# Side-chain swaps in a minibinder against a DNA ligase D phosphoesterase domain

The target is a bacterial DNA ligase D 3'-phosphoesterase domain-containing protein.

Target sequence: MPSKIHKGRFVVHEHHASRLHFDFRLEMAGVLKSWAVPKGPSLDPAQKRLAVAVPDHAVSYIGFEGRIAEGKYGAGEVVIWDNGRYESAGEPLAGLKAGRLSFRLDGKKLRGEFNLVRMSGRAKQWLLIKSRDEFAGADWELETVLPAGKSDTASLT

Starting binder: QSRHEIIDRGFGLLAEIEDRGNPAFDPLLARVVDLLVEVKNNPEATPSTLERYGRELSAYEREFRRIRARLAQ

Predicted complex (target, then binder):
């Protein structure tokens, strides 16, 4: 008998306001489990990305894109940076409760195995880490969907 | 300052700390993460609550600069 593989959808939202950030979301248990990923995901296994656990979103949000005129709430744009399906060999909610979830992504940009790992003693601090496999790439650089130059993080001086 | 502006500032500071990769920032990183989560959990924040968030974030930005300056010595 084949092993039970848990399947769901994922999305990475790219949010351009005064600063760029990303939200990584996994559909499971009827909601979108969500992490804010300030530098965005990476295909480079050496680039362990901070992922801040944030409140769940309704599954209907998975397809959201919106453009907000300058001067309104949340001025800027939200677009889908990547989306697709994910698979996990274990039950994904149980993995999250244990503080470690390994899963495979089948997106347009993100493919192969990734890990979400909770930092010891830090309830909301996770890392999003690419596993070394045929889809990994050293020194990989994220390219935004929206025009270049909007993704800068200003130095604090 | 609006809620979204505070969130954007918070992400900026997290990215700056992440770029440094130095454990001297770890306690600050944790506090910034906790604040950002609180802000995102409070879409109905009052103006006075938003002002508090802004002040806390400003204090964290100053602490970042202090730690950075110490490490440059």
């Amino acid at each position: 008998m084949p092993s039970k593989i848990h399947k769901g959808r994922f999305v990475v939202h790219e949010h351009h306001a005064s600063r760029l950030h990303f939200d990584f979301r996994l559909e499971m248990a009827g909601v979108l489990k969500s992490w804010a990923v300030p530098k965005g995901p990476s295909l480079d296994p050496a680039q362990k990305r901070l992922a801040v656990a944030v409140p769940d979103h309704a599954v209907s949000y998975i397809g959201f894109e919106g453009r907000i005129a300058e001067g309104k709430y949340g001025a800027g744009e939200v677009v889908i940076w990547d989306n697709g399906r994910y698979e996990s060999a274990g039950e994904p909610l149980a993995g999250l409760k244990a503080g470690r979830l390994s899963f495979r992504l089948d997106g347009k940009k993100l493919r192969g195995e990734f890990n979400l790992v909770r930092m010891s003693g830090r309830a909301k601090q996770w890392l999003l880490i690419k596993s070394r496999d045929e889809f990994a790439g050293a020194d990989w650089e994220l390219e935004t969907v929206l025009p270049a130059g909007k993704s800068d993080t200003a130095s604090l001086t | 300052q609006s809620r979204h502006e505070i969130i954007d500032r918070g992400f900026g500071l997290l990215a700056e700390i992440e770029d440094r990769g130095n454990p001297a920032f770890d306690p600050l990183l944790a506090r910034v993460v906790d604040l950002l989560v609180e802000v995102k959990n409070n879409p109905e924040a009052t103006p006075s609550t938003l002002e508090r968030y802004g002040r806390e974030l400003s204090a964290y930005e100053r602490e970042f600069r202090r730690i950075r300056a110490r490490l440059a010595q």

All structures, and all judgments of whether a swap strengthens, weakens or preserves binding, are computed rather than measured.

## 1. D8V/L14I

Q: Is the D8V/L14I mutant predicted to bind better than the starting design, the first baseline?

A: No, it is predicted to be far worse. On the binder's first helix, D8 hydrogen-bonds to target S18, and L14 rests against target P38 and L50. The mutant cannot be placed reliably, and neither swap can be blamed alone. The baseline stays.

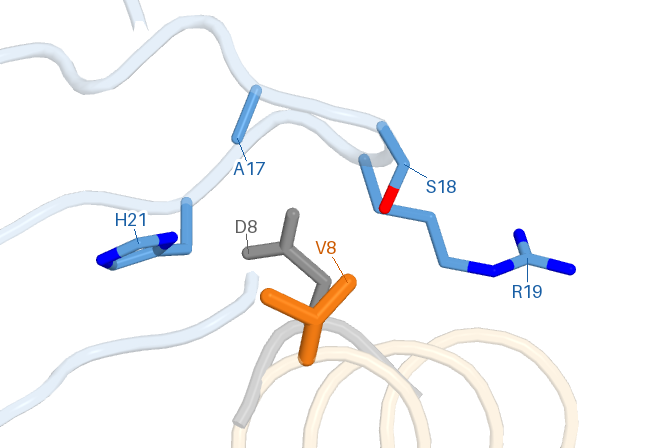
D8V, with the old side chain in gray, the new one in orange, and target A17, S18, R19 and H21 in blue. Throughout, dashed lines are the polar contacts of just the one model drawn; the discussion ignores those that don't recur across predictions.

## 2. V33H

Q: Does V33H improve complementarity with the target?

A: No, predicted binding worsens sharply. Binder V33, on the second helix, nestles against target V52, K124 and Q125. Histidine yields no dependable bound model, perhaps because its larger, polar ring fits poorly in a space suited to valine.

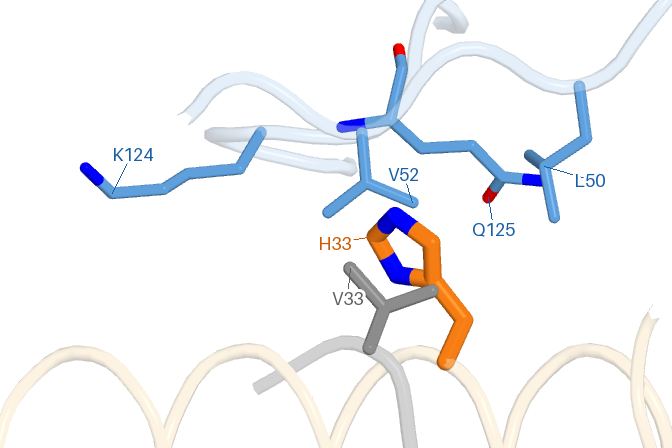
V33H beside target L50, V52, K124 and Q125.

## 3. E16T

Q: If E16T were adopted, would it be worth keeping for binding?

A: Not especially; predicted binding barely changes. Threonine lies against target L156 just as glutamate does, and binder E61 picks up a contact with the same leucine to no evident benefit. The baseline keeps E16.

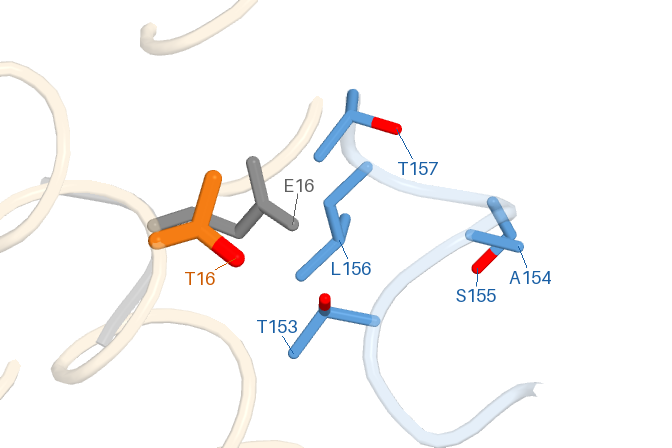
E16T with the target stretch from T153 to T157.

## 4. V33Y

Q: Is the V33Y mutant predicted to be the better binder?

A: No, it is predicted to be worse. Its placement is uncertain, so it is unclear what replaces valine's contacts with target V52, K124 and Q125. With both histidine and tyrosine faring poorly, this position seems to have little room for a ring.

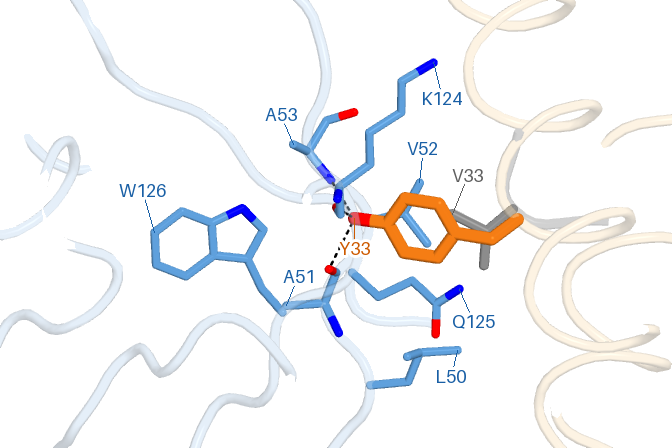
V33Y among target residues including L50, V52, K124 and Q125.

## 5. A15Q/V37E

Q: Does A15Q/V37E improve the fit at the interface?

A: No, modelled binding worsens. Binder A15 only grazes target K39, while binder V37 leans on target K124. Both swaps put longer, polar side chains in place of small nonpolar ones, but no trustworthy structure shows the consequences, and either could be responsible.

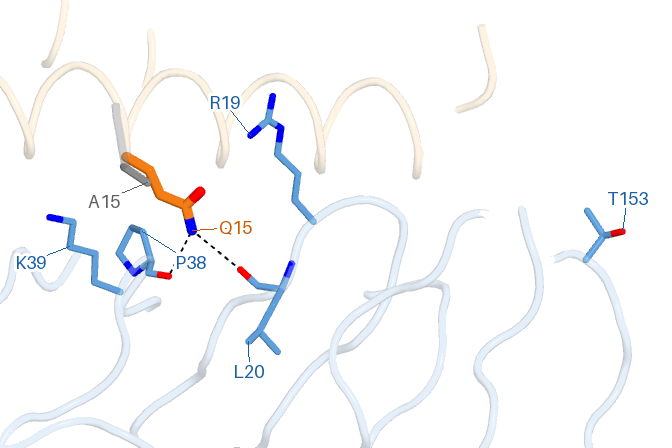
A15Q near target R19, L20, P38, K39 and T153.

## 6. R65E

Q: Would R65E be worth keeping for binding purposes?

A: Not especially; computed binding is about the same. Binder R65, on the third helix, brushes target L156 and T157, whereas glutamate finds no lasting partner. Binder E16 and F64 also lose contact with target L156, which suggests that this end of the target contributes little. The swap is left out.

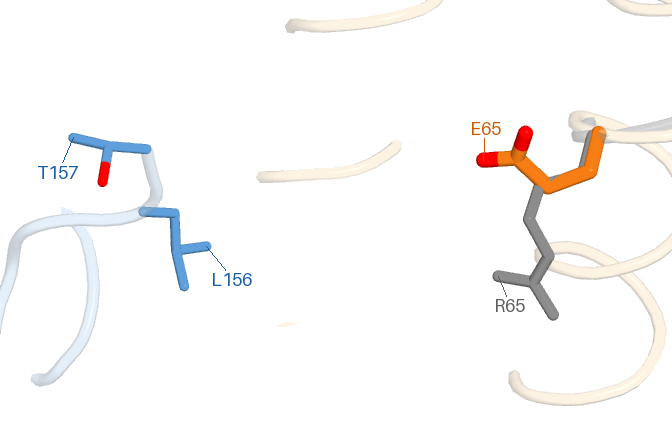
R65E beside target L156 and T157.

## 7. F11Y

Q: Is the F11Y mutant predicted to be the better binder?

A: Yes, it is predicted to be far better, and it becomes the baseline. Binder F11, on the first helix, sits against target H21, A36 and P38. Tyrosine keeps the H21 and A36 contacts and adds a hydroxyl, which could suit a partly polar site. No new contact appears in this model to explain the gain.

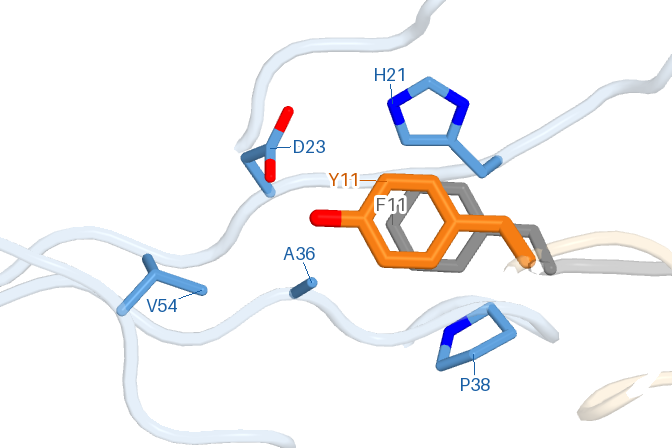
F11Y with target H21, D23, A36, P38 and V54.

## 8. L29Y/K40L

Q: Does L29Y/K40L make the second helix more complementary to the target?

A: No, predicted binding falls steeply. In the baseline, binder L29 lightly touches target L50 and Q125, and binder K40 lies against target V54. The mutant has no reliable bound arrangement. Added bulk at 29 or lost charge at 40 might matter, but their effects cannot be separated.

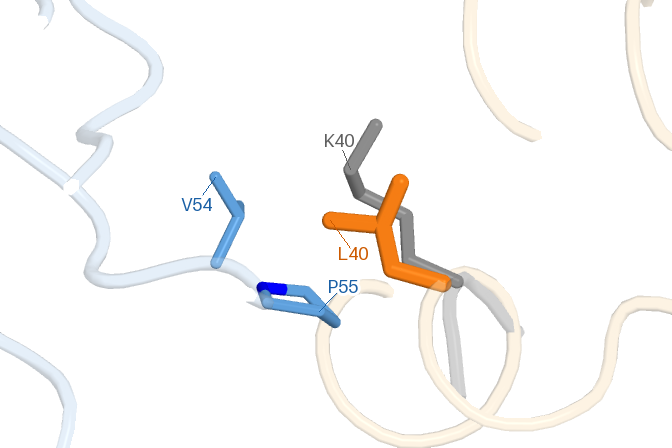
K40L near target V54 and P55, with the mutant laid onto the earlier design's pose.

## 9. D8M

Q: If D8M were adopted, would binding benefit?

A: Not especially; predicted binding hardly moves. Aspartate's hydrogen bonds to target S18 give way to methionine's packing against target A17, R19 and H21. Either the packing compensates or those bonds matter little. The baseline keeps D8.

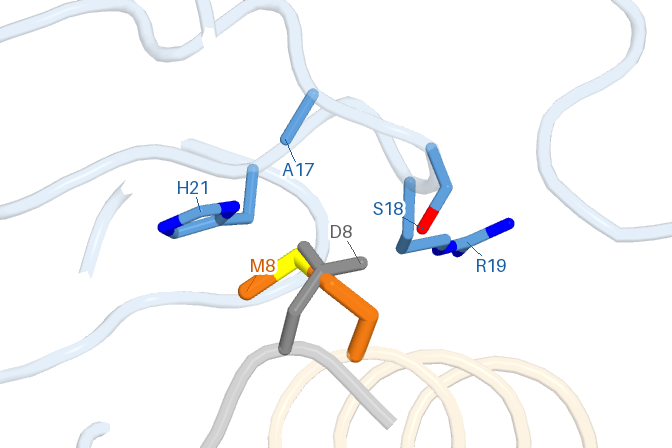
D8M beside target A17, S18, R19 and H21.

## 10. E18I

Q: Is the E18I mutant predicted to bind better than the baseline?

A: No, it is predicted to be far worse. Binder E18 fits against target K39 and L50 and hydrogen-bonds to the L50 backbone. Isoleucine's branched, nonpolar side chain cannot form hydrogen bonds. That is a plausible cause, although the mutant's position is too uncertain to confirm it.

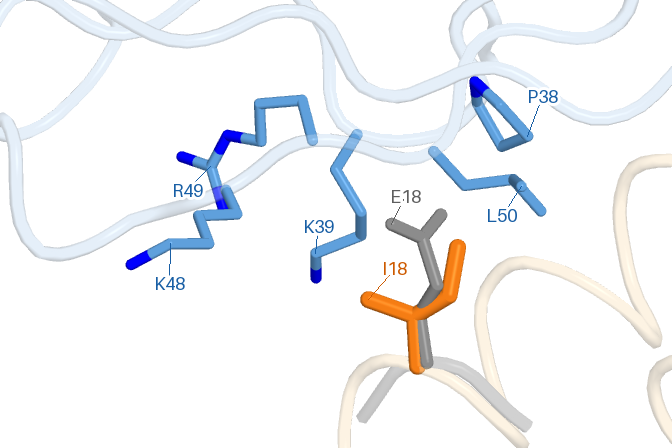
E18I with target P38, K39, K48, R49 and L50.

## 11. E16D

Q: Does E16D improve complementarity at the interface?

A: Yes, predicted binding improves, and D16 joins Y11 in the baseline. Before the swap, binder E16 has no consistent partner. Aspartate forms a salt bridge with target R19, probably because the shorter side chain places the same charge better. The backbone of binder G12 also gains a hydrogen bond to target R19, and binder L29 settles against target L50, while binder D8 loses its bonds to target S18.

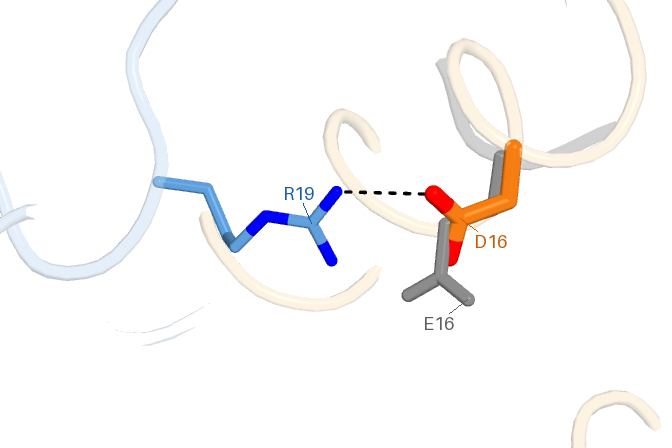
E16D beside target R19.

## 12. H4R/G12V

Q: If H4R/G12V were adopted, would it be worth keeping?

A: No, expected binding declines greatly. Binder position 4 only skims the target loop around G74 with either side chain. At binder position 12, glycine's backbone hydrogen bond to target R19 is replaced by valine packing, and binder L29 loses its contact with target L50. Valine may disturb that arginine, but neither swap is tested alone.

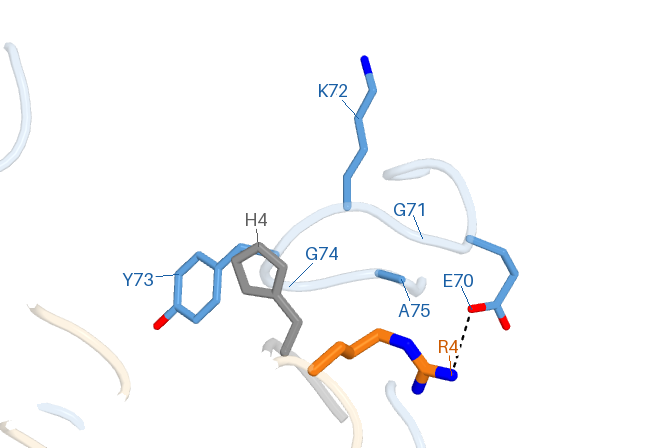
H4R with the target loop from E70 to A75.

## 13. V37E

Q: Is the single mutant V37E predicted to be the better binder?

A: No, it is predicted to be far worse. Glutamate retains valine's contact with target K124 and even adds a salt bridge to it, while binder L29 loses its packing against target L50. The local contacts do not explain the drop. Stripping water from the carboxylate may cost more than the salt bridge returns.

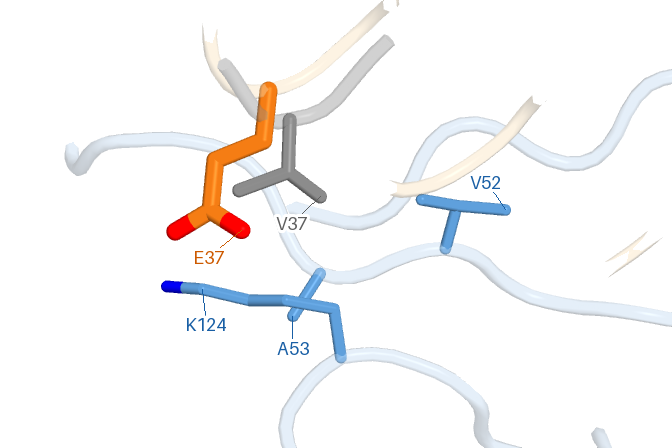
V37E near target V52, A53 and K124.

## 14. D8F/E18V

Q: Does D8F/E18V improve the fit with the target?

A: No, modelled binding is much poorer, and no dependable complex emerges. In this baseline, binder D8 has only glancing contacts, including target S18 and H21, while binder E18 still bonds to the backbone of target L50. The result echoes E18I, though the bulky phenylalanine may also contribute.

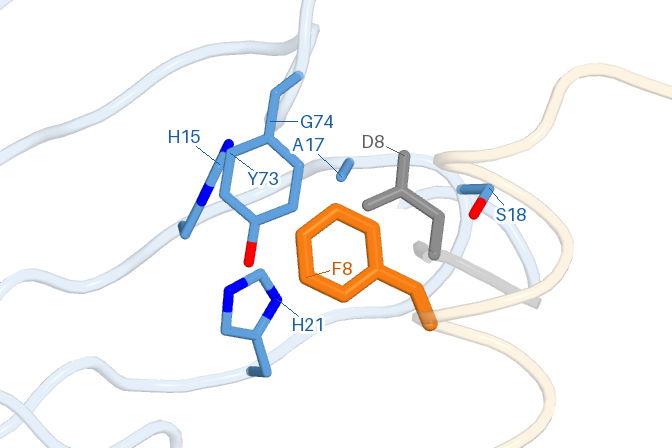
D8F among target H15, A17, S18, H21, Y73 and G74.

## 15. V37A

Q: Would V37A be worth keeping for binding purposes?

A: Not especially; predicted binding is comparable, so V37 stays. Alanine still reaches target K124, and binder H4 gains a contact with target A75. Taken with V37E, this suggests that the position tolerates a smaller nonpolar side chain much better than a longer, acidic one.

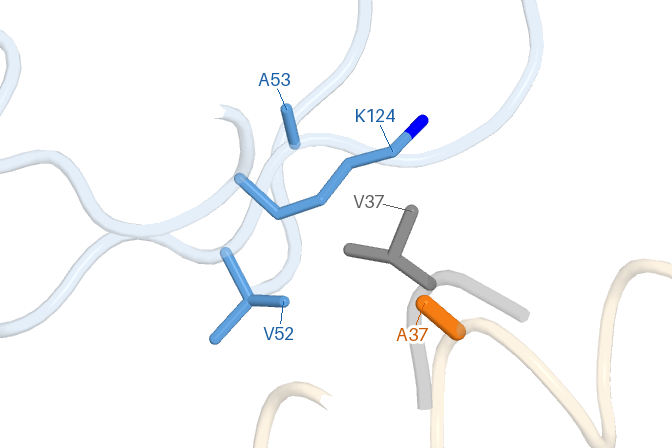
V37A beside target V52, A53 and K124.

## 16. L36F/N41A

Q: Is the L36F/N41A mutant predicted to be the better binder?

A: Yes, it is predicted to be far better, and both swaps enter the baseline. Binder L36 has no stable contact, whereas phenylalanine reaches a nonpolar patch formed by target A36, V52 and V54. Binder position 41 merely grazes target P55 before and after.

Elsewhere, binder Y11 gains a hydrogen bond to target D23 and packing against target P38, and binder A30 meets target R122. Binder G12 loses its bond to target R19, and binder L29 its contact with target L50. The new aromatic packing is a plausible source of the gain, but the credit belongs to the pair.

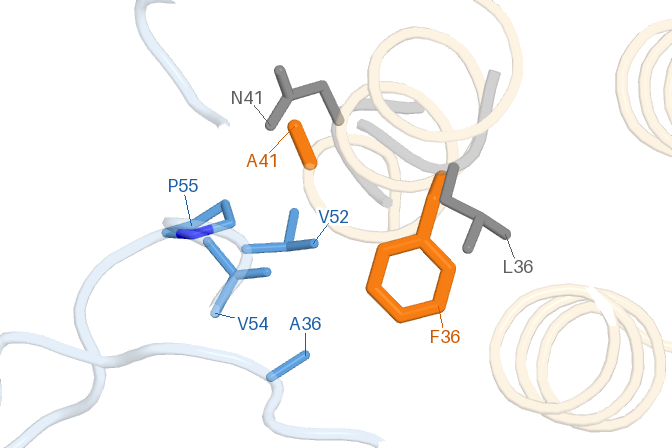
L36F/N41A with target A36, V52, V54 and P55.

## The resulting design

The best design overall carries F11Y/E16D/L36F/N41A. It is predicted to bind far better than the start, and its interface is modelled with confidence.

Final sequence: QSRHEIIDRGYGLLADIEDRGNPAFDPLLARVVDLFVEVKANPEATPSTLERYGRELSAYEREFRRIRARLAQ

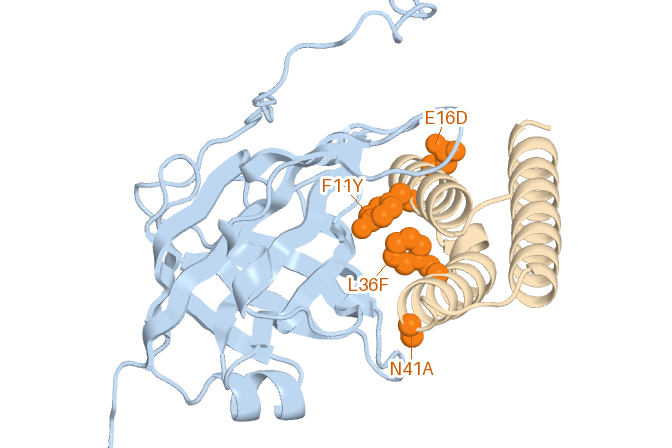
The whole final complex, with the target in pale blue, the binder in pale orange and the side chains that differ from the start as orange spheres.

## What this target wants from a binder

On the binder's first helix, the predictions favor tyrosine at 11, packed against target H21, A36 and P38 and hydrogen-bonded to target D23. They also favor a short acid at 16 for target R19, and glutamate at 18 for the backbone of target L50. Binder L14 adds nonpolar contact with target P38 and L50, and binder D19 pairs with target K39, though neither is tested alone.

On the second helix, they favor phenylalanine at 36, covering target A36, V52 and V54, together with alanine at 41. Small nonpolar side chains suit the positions facing target K124: valine at 33, and valine or alanine at 37.

The predictions argue against rings at binder position 33, branched nonpolar residues at 18, and glutamate at 37, even with a lysine available to pair with it. They also disfavor D8V/L14I, L29Y/K40L and H4R/G12V as pairs.